# Side-chain substitutions in a nanobody directed at methionine–tRNA ligase

The site considered here on methionine–tRNA ligase mixes aromatic and aliphatic side chains with charged groups and loop backbone. A binder must cover nonpolar surface without leaving buried polar groups short of partners.

Target sequence: MEISFEEFKKVEMKVGQIIDVQEIPGSKNLYKLIVDFGEEKREAISGIKGYYTKDELLNKKFVFVTNLERKKFFGEESQCMILAAEKDGKIVLIQPEKDIENGAIIR

Starting nanobody (VHH) sequence: QLQLVESGGGLVQAGGSMRLSCAASRNVRFPMMGWHRQAPGKQRELVAKIDAGVTDYADSVKGRFTISRDNTKNTVYLQMNSLKVEDTAVYYCAALIISLWQQYWGQGTQVTVSS

All structures and binding outcomes below are computed, and none is measured. Numbering runs sequentially along each chain rather than by an antibody scheme, and every substitution is in the binder. Each mutant is made from, and compared with, the working design, the best sequence so far. The starting nanobody cannot be placed reliably on the target, so its contacts are unknown.

## D51I, I98G and W101Y

D51I removes a CDR2 charge, while I98G and W101Y shrink two CDR3 side chains. The mutant's predicted affinity for the target decreases. It also lacks a reliable placement, so no contact explains the loss, and the starting sequence is retained.

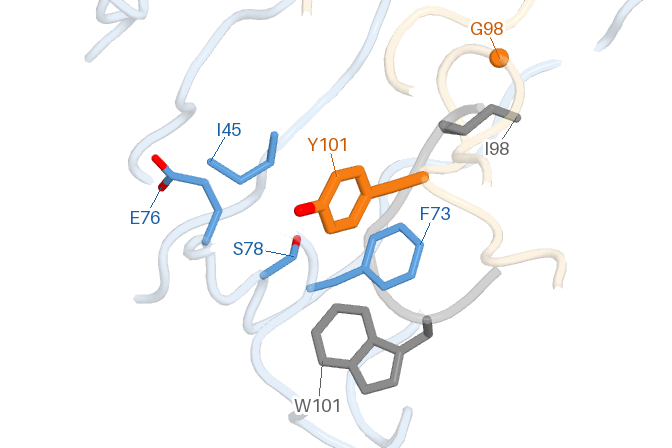
W101Y and I98G near target I45, F73, E76 and S78, with the earlier binder overlaid on the new pose (old side chains gray, new ones orange, target residues blue). These views use one predicted model apiece and draw its polar contacts as dashes; the discussion ignores those that don't recur across predictions.

## D51P, I98T and W101Y

D51P constrains the CDR2 backbone, I98T adds a hydroxyl to CDR3, and W101Y recurs. Modelled target engagement is reduced relative to the working design. The binding mode remains unresolved, and although both mutants so far share W101Y, neither isolates it.

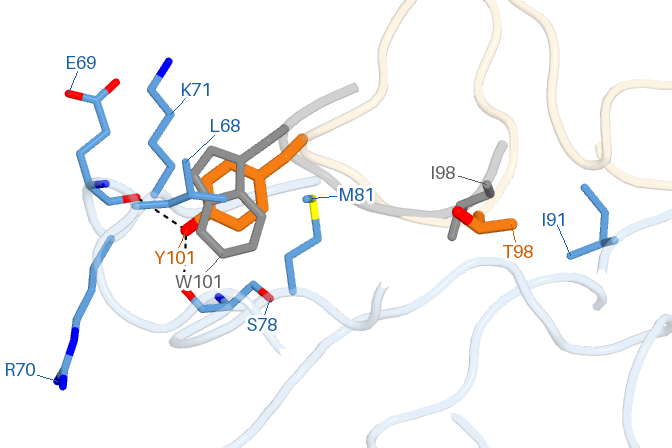
W101Y and I98T with target residues including L68, E69, K71, S78 and M81.

## V54T

In CDR2, V54T exchanges a methyl group for a hydroxyl and keeps the branched shape. The prediction is essentially unaltered binding. No dependable contacts emerge, and the working design keeps valine.

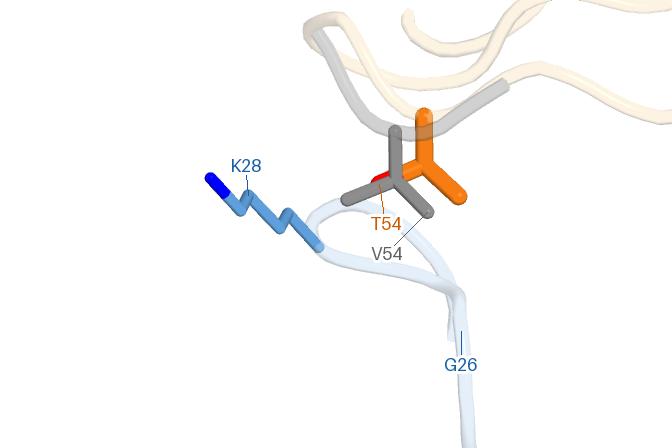
V54T beside target G26 and K28.

## A52L, A95D and I98L

A52L enlarges a CDR2 side chain, while in CDR3 A95D adds a charge and I98L moves a branch point. Predicted affinity falls. With the complex still undefined, the loss cannot be traced to any one change, and none is kept.

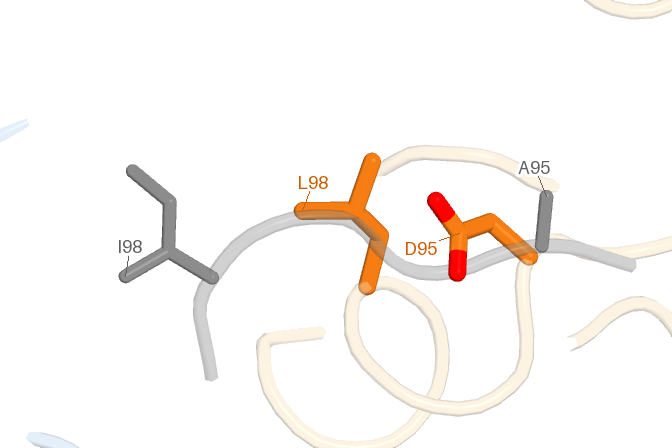
I98L and A95D, with the earlier binder overlaid on the new pose and no target residue near enough to draw.

## P31H, M32E and A94Q

Three nonpolar residues become polar or charged: P31 and M32 in CDR1, and A94 in CDR3. Computed engagement is weaker than that of the working design. Lost hydrophobic surface may contribute, but there is no trustworthy geometry against which to check this.

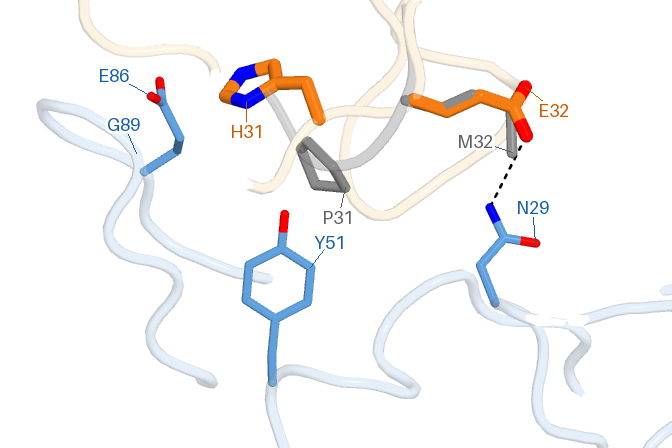
P31H and M32E near target N29, Y51, E86 and G89, with the earlier binder overlaid on the new pose.

## K49V

K49V replaces a long, cationic CDR2 side chain with a short hydrophobic one. Modelled binding is about the same, and lysine stays. Because neither sequence docks convincingly, this says little about the lysine's value in a formed interface.

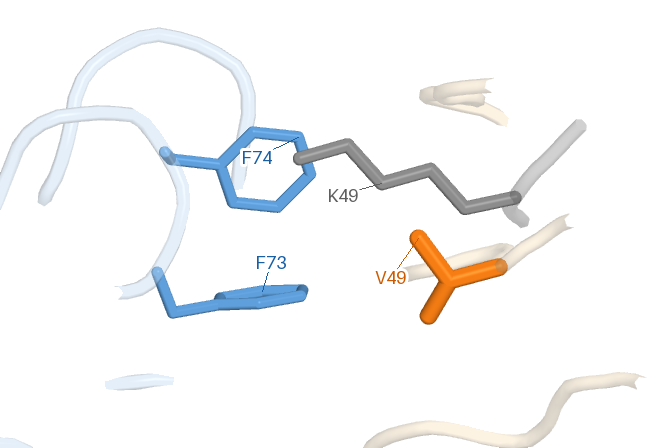
K49V with target F73 and F74.

## A95M, I97N and Q102R

Within CDR3, A95M lengthens a nonpolar side chain, I97N makes one polar, and Q102R adds a positive charge. The mutant's predicted affinity increases, and it becomes the working design.

A binding mode can now be assigned, yet the new residues take little part in it. Binder M95 grazes target F74, binder R102 grazes target F73, and binder N97 makes no persistent contact. The substitutions may favor a loop conformation that presents their neighbors to the target, but their individual roles cannot be separated.

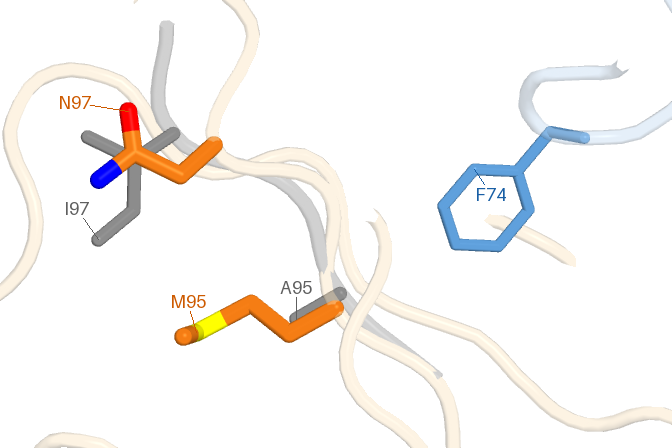
I97N and A95M with target F74, the earlier binder overlaid on the new pose.

## P31M

P31M replaces a CDR1 proline that has no lasting contact with the target. Modelled engagement improves, and the substitution is carried forward. Methionine makes no lasting contact either, so direct packing does not explain the gain. Releasing proline's backbone constraint may help, although P31H, tried earlier with two other changes, brought no net benefit.

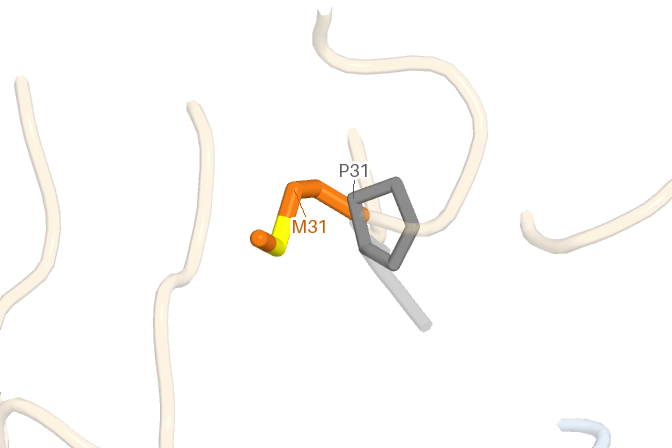
P31M, with no target residue close enough to be shown.

## Q103E

Binder Q103 in CDR3 lies against target F73 and F74 and hydrogen-bonds to the backbone of the latter. Q103E turns its amide into a carboxylate. The prediction is severely impaired binding, and glutamine is retained.

The mutant loses its defined placement. Glutamate has nearly the same shape but cannot donate a side-chain hydrogen bond, and its charge is probably costly to bury beside two phenyl rings.

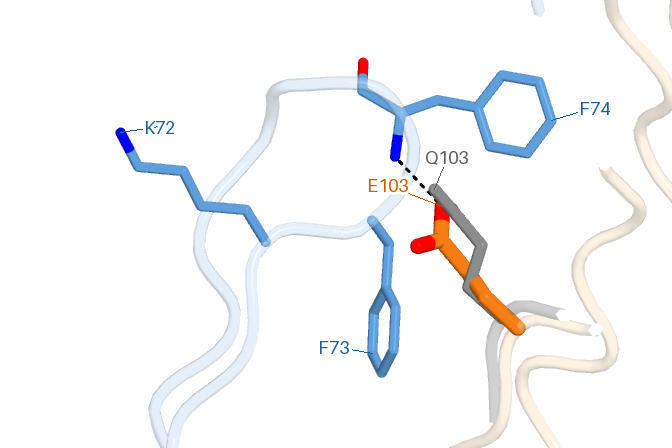
Q103E beside target K72, F73 and F74.

## W101D

Binder W101 in CDR3 contacts target L68, K71, F73, S78, C80 and M81. Its side chain hydrogen-bonds to the backbone of target E69, and its own backbone bonds to target K71. W101D puts a small acid in its place.

Predicted affinity drops sharply, and no credible complex remains. Aspartate presumably leaves the space of the indole ring unfilled while bringing charge into largely nonpolar surroundings.

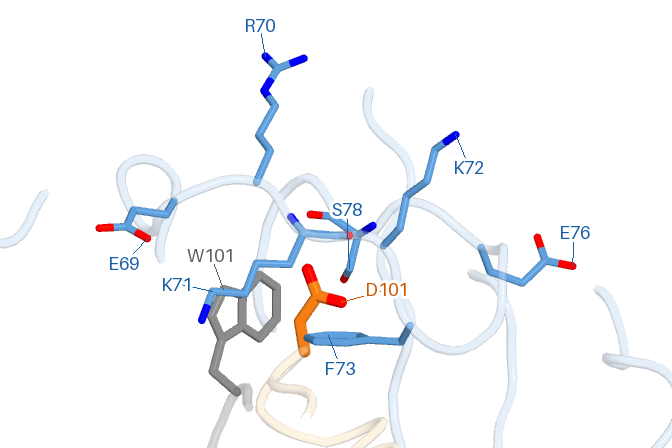
W101D overlaid on the working design's pose, with target residues including E69, K71, F73 and S78.

## M32L

Binder M32 in CDR1 rests against target S27, L30 and F74, and M32L makes it shorter and branched. Computed engagement is comparable to that of the working design, which keeps methionine.

Of those partners, leucine retains only target F74, while binder K49 gains contact with target G26. Hydrophobic coverage of the phenyl ring may be sufficient here, or the new contact may offset those lost.

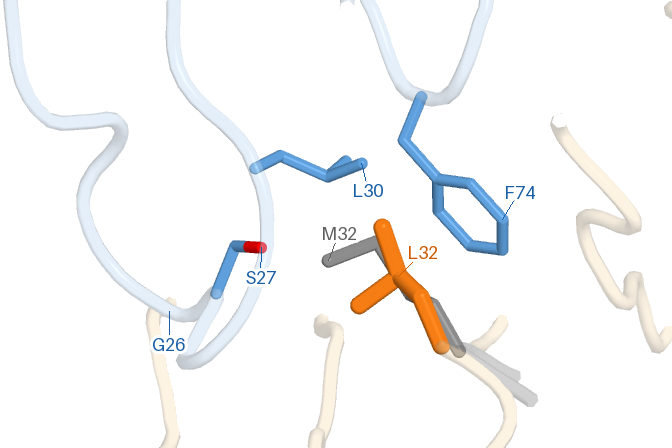
M32L with target G26, S27, L30 and F74.

## D56P, M95L and R102Q

D56P replaces a CDR2 residue that packs against target P25. In CDR3, M95L and R102Q alter residues that only brush target F74 and F73, respectively. Modelled binding is greatly impaired, and none is kept.

Binder P56 merely skims target P25, and the two CDR3 contacts remain marginal, with binder Q102 also brushing target K71. Elsewhere, binder M32 loses target S27 and binder K49 loses its hydrogen bond to the target P25 backbone, although the backbone of binder F30 gains one to target N29. This suggests a poorer fit along that target loop, to which any of the three changes could contribute.

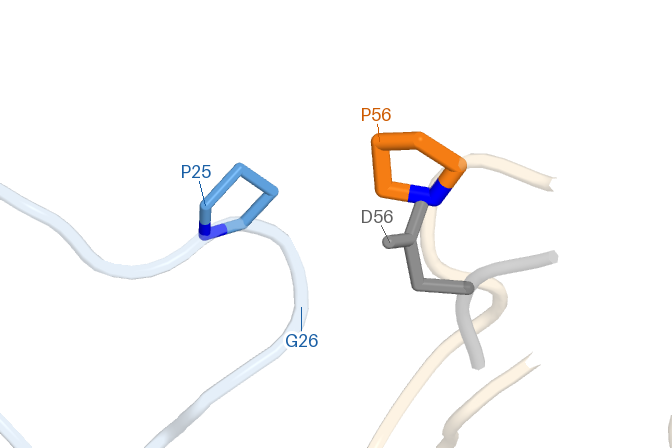
D56P beside target P25 and G26.

## L96Y, I98L and R102K

In CDR3, L96Y enlarges a residue lying against target F73 and F74, I98L reshapes one contacting target L30, I45 and F73, and R102K conserves a charge at the fringe of target F73. Predicted affinity decreases steeply.

The mutant has no dependable placement. Tyrosine may crowd the phenyl rings, or leucine may fit less well than isoleucine, but the effects are not separable.

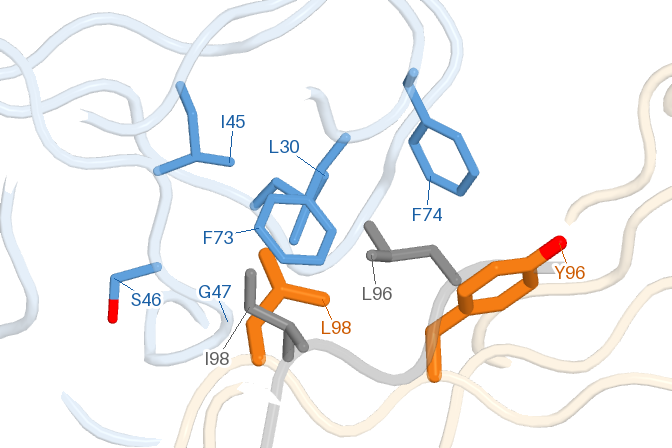
I98L and L96Y with target residues including L30, I45, F73 and F74.

## W101F

W101F keeps an aromatic ring at the CDR3 position that spans target L68, K71, F73, S78, C80 and M81 and bonds to the target E69 backbone. Modelled engagement is far below that of the working design, and the binding mode is lost.

Phenylalanine is smaller and has no ring NH. Together with W101D, this suggests that the site needs the indole's breadth, its hydrogen bond, or both.

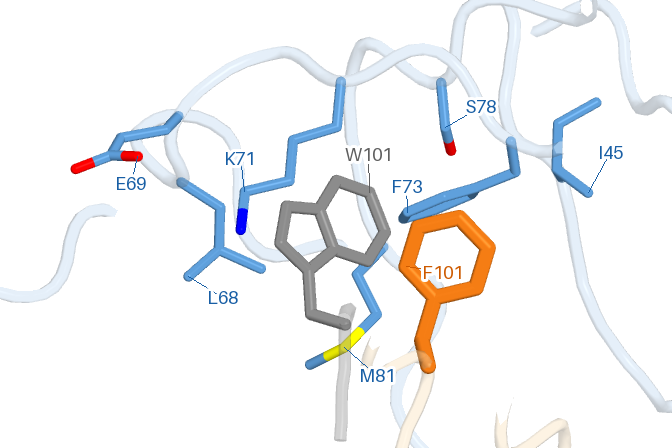
W101F overlaid on the working design's pose, with target residues including L68, E69, K71, F73 and M81.

## M32E

M32E, now made alone, places a carboxylate where CDR1 meets target S27, L30 and F74. The prediction is much weaker binding, with no reliable complex. Since leucine is tolerated, the likely problem is burial of a charge against target F74 rather than loss of methionine itself.

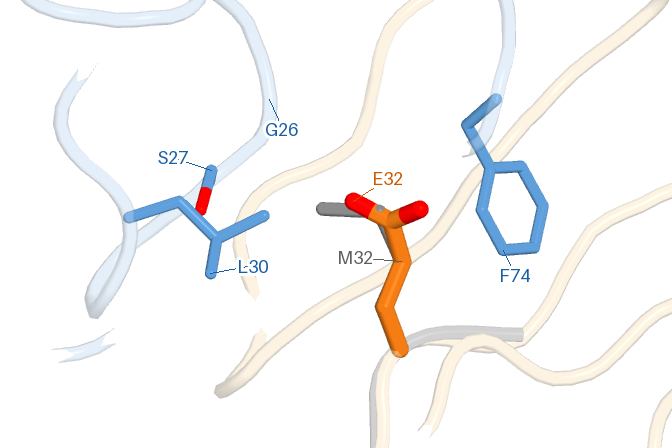
M32E overlaid on the working design's pose, with target G26, S27, L30 and F74.

## M32N, I98W and W101L

M32N puts a CDR1 amide beside target F74. In CDR3, I98W adds bulk against target L30, I45 and F73, and W101L removes the indole bonded to target E69. Predicted affinity falls heavily.

New contacts cannot be assigned. The other substitutions of binder W101 make its loss a plausible cause, though added polarity and crowding may also matter.

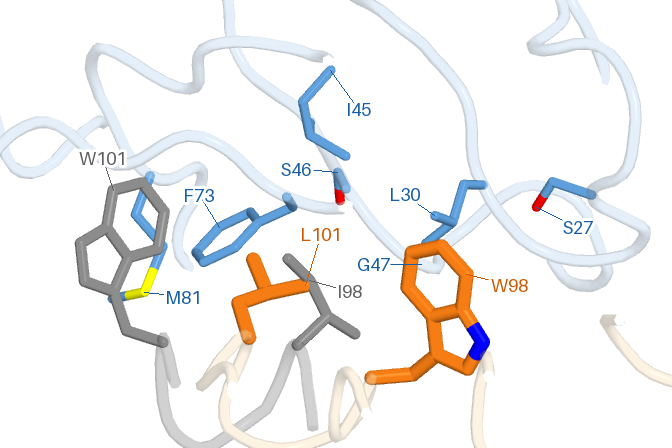
W101L and I98W overlaid on the working design's pose, with target residues including L30, I45, F73 and M81.

## K49L, T55H and A94M

In CDR2, K49L replaces a lysine that bonds to the target P25 backbone and contacts target F74, while T55H alters a residue that grazes target G26. In CDR3, A94M enlarges a side chain already touching target F74. Computed engagement is strongly reduced.

The placement becomes uncertain. A missing hydrogen bond and crowding of the phenyl ring are both reasonable explanations, and neither is isolated.

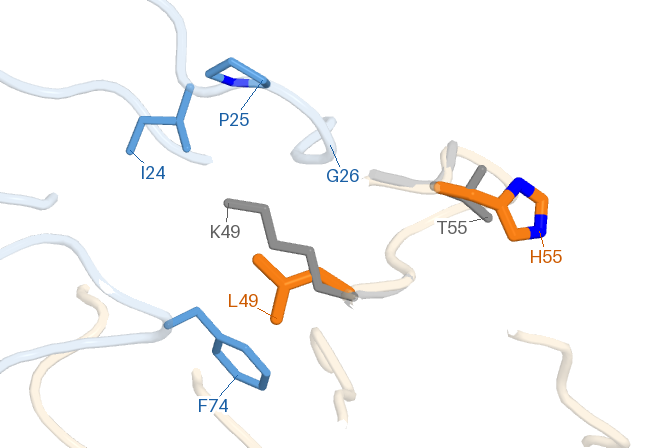
K49L and T55H overlaid on the working design's pose, with target I24, P25, G26 and F74.

## M32V, V54N and I98M

M32V shortens the CDR1 residue reaching target S27, L30 and F74, and V54N makes the CDR2 contact with target G26 polar. I98M sets a flexible CDR3 side chain against target L30, I45 and F73. Modelled binding is severely weakened.

No convincing complex results. Two of the changes preserve hydrophobicity, so shape may matter too, although the asparagine could also be responsible.

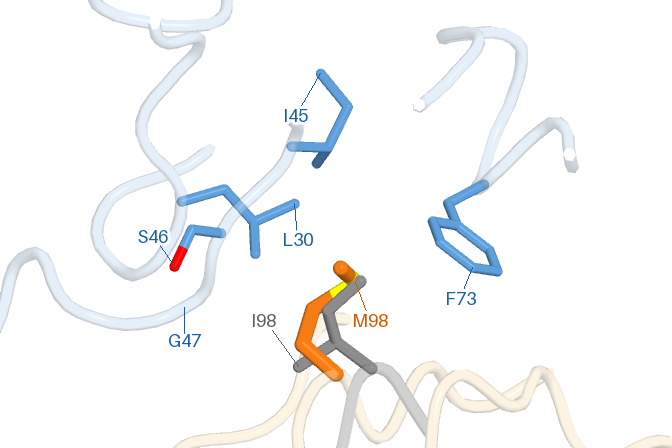
I98M with target L30, I45, S46, G47 and F73.

## L100E

L100E replaces a CDR3 leucine that has no persistent target contact with an acidic residue. The mutant's predicted affinity increases, and the substitution is kept.

Glutamate likewise makes no persistent contact. Binder K49 gains packing against target G26, but that also occurs with M32L without a net improvement. A charged residue may suit an exposed position better, or complement the site's lysines at a distance, but the contacts do not settle the cause.

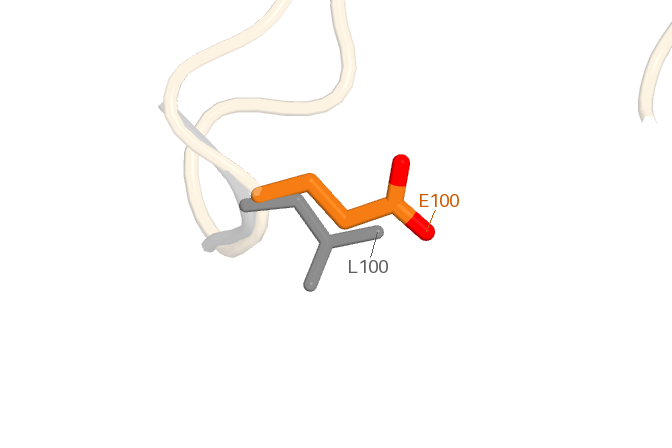
L100E, with no target residue near enough to draw.

## The design carrying P31M, A95M, I97N, L100E and Q102R

The best design overall has this sequence: QLQLVESGGGLVQAGGSMRLSCAASRNVRFMMMGWHRQAPGKQRELVAKIDAGVTDYADSVKGRFTISRDNTKNTVYLQMNSLKVEDTAVYYCAMLNISEWRQYWGQGTQVTVSS

Its predicted binding is far better than that of the starting nanobody, and confidence in the modelled interface is moderate.

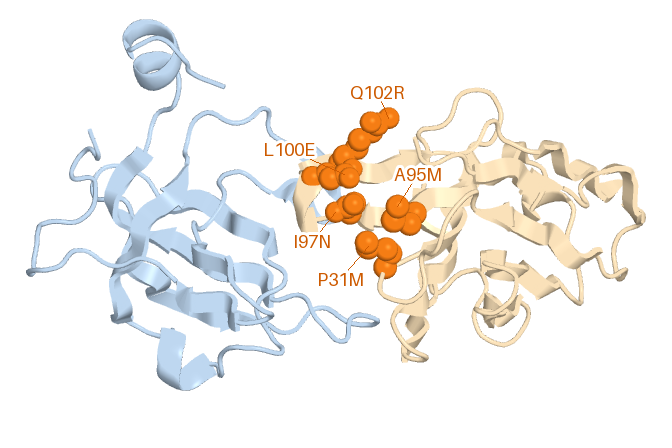
The whole complex, with the target pale blue, the binder pale orange and side chains that differ from the start as orange spheres.

## What the predictions favor at this site

The modelled interface rests on residues present from the start. Target F74 is surrounded by binder M32, K49, A94, L96 and Q103, with framework H36 and L46, while target F73 meets binder L96, I98, W101 and Q103. Binder K49, D51, A52, V54 and D56 line the target loop from P25 to K28, the first two supplying hydrogen bonds. The predicted gains come from positions with little or no direct contact, which makes the periphery the more promising place to vary.

Within the binder's contact surface, the predictions favor tryptophan at 101 and a neutral amide at 103, each combining packing with a hydrogen bond to target backbone, and methionine or leucine at 32. Less directly, the combined mutants support keeping lysine at 49, a small residue at 94, leucine at 96 and isoleucine at 98. Glutamate is favored at position 100, outside the contact surface. The changes to avoid are shrinking the tryptophan and placing an acid at 32, 101 or 103, against the target's paired phenylalanines.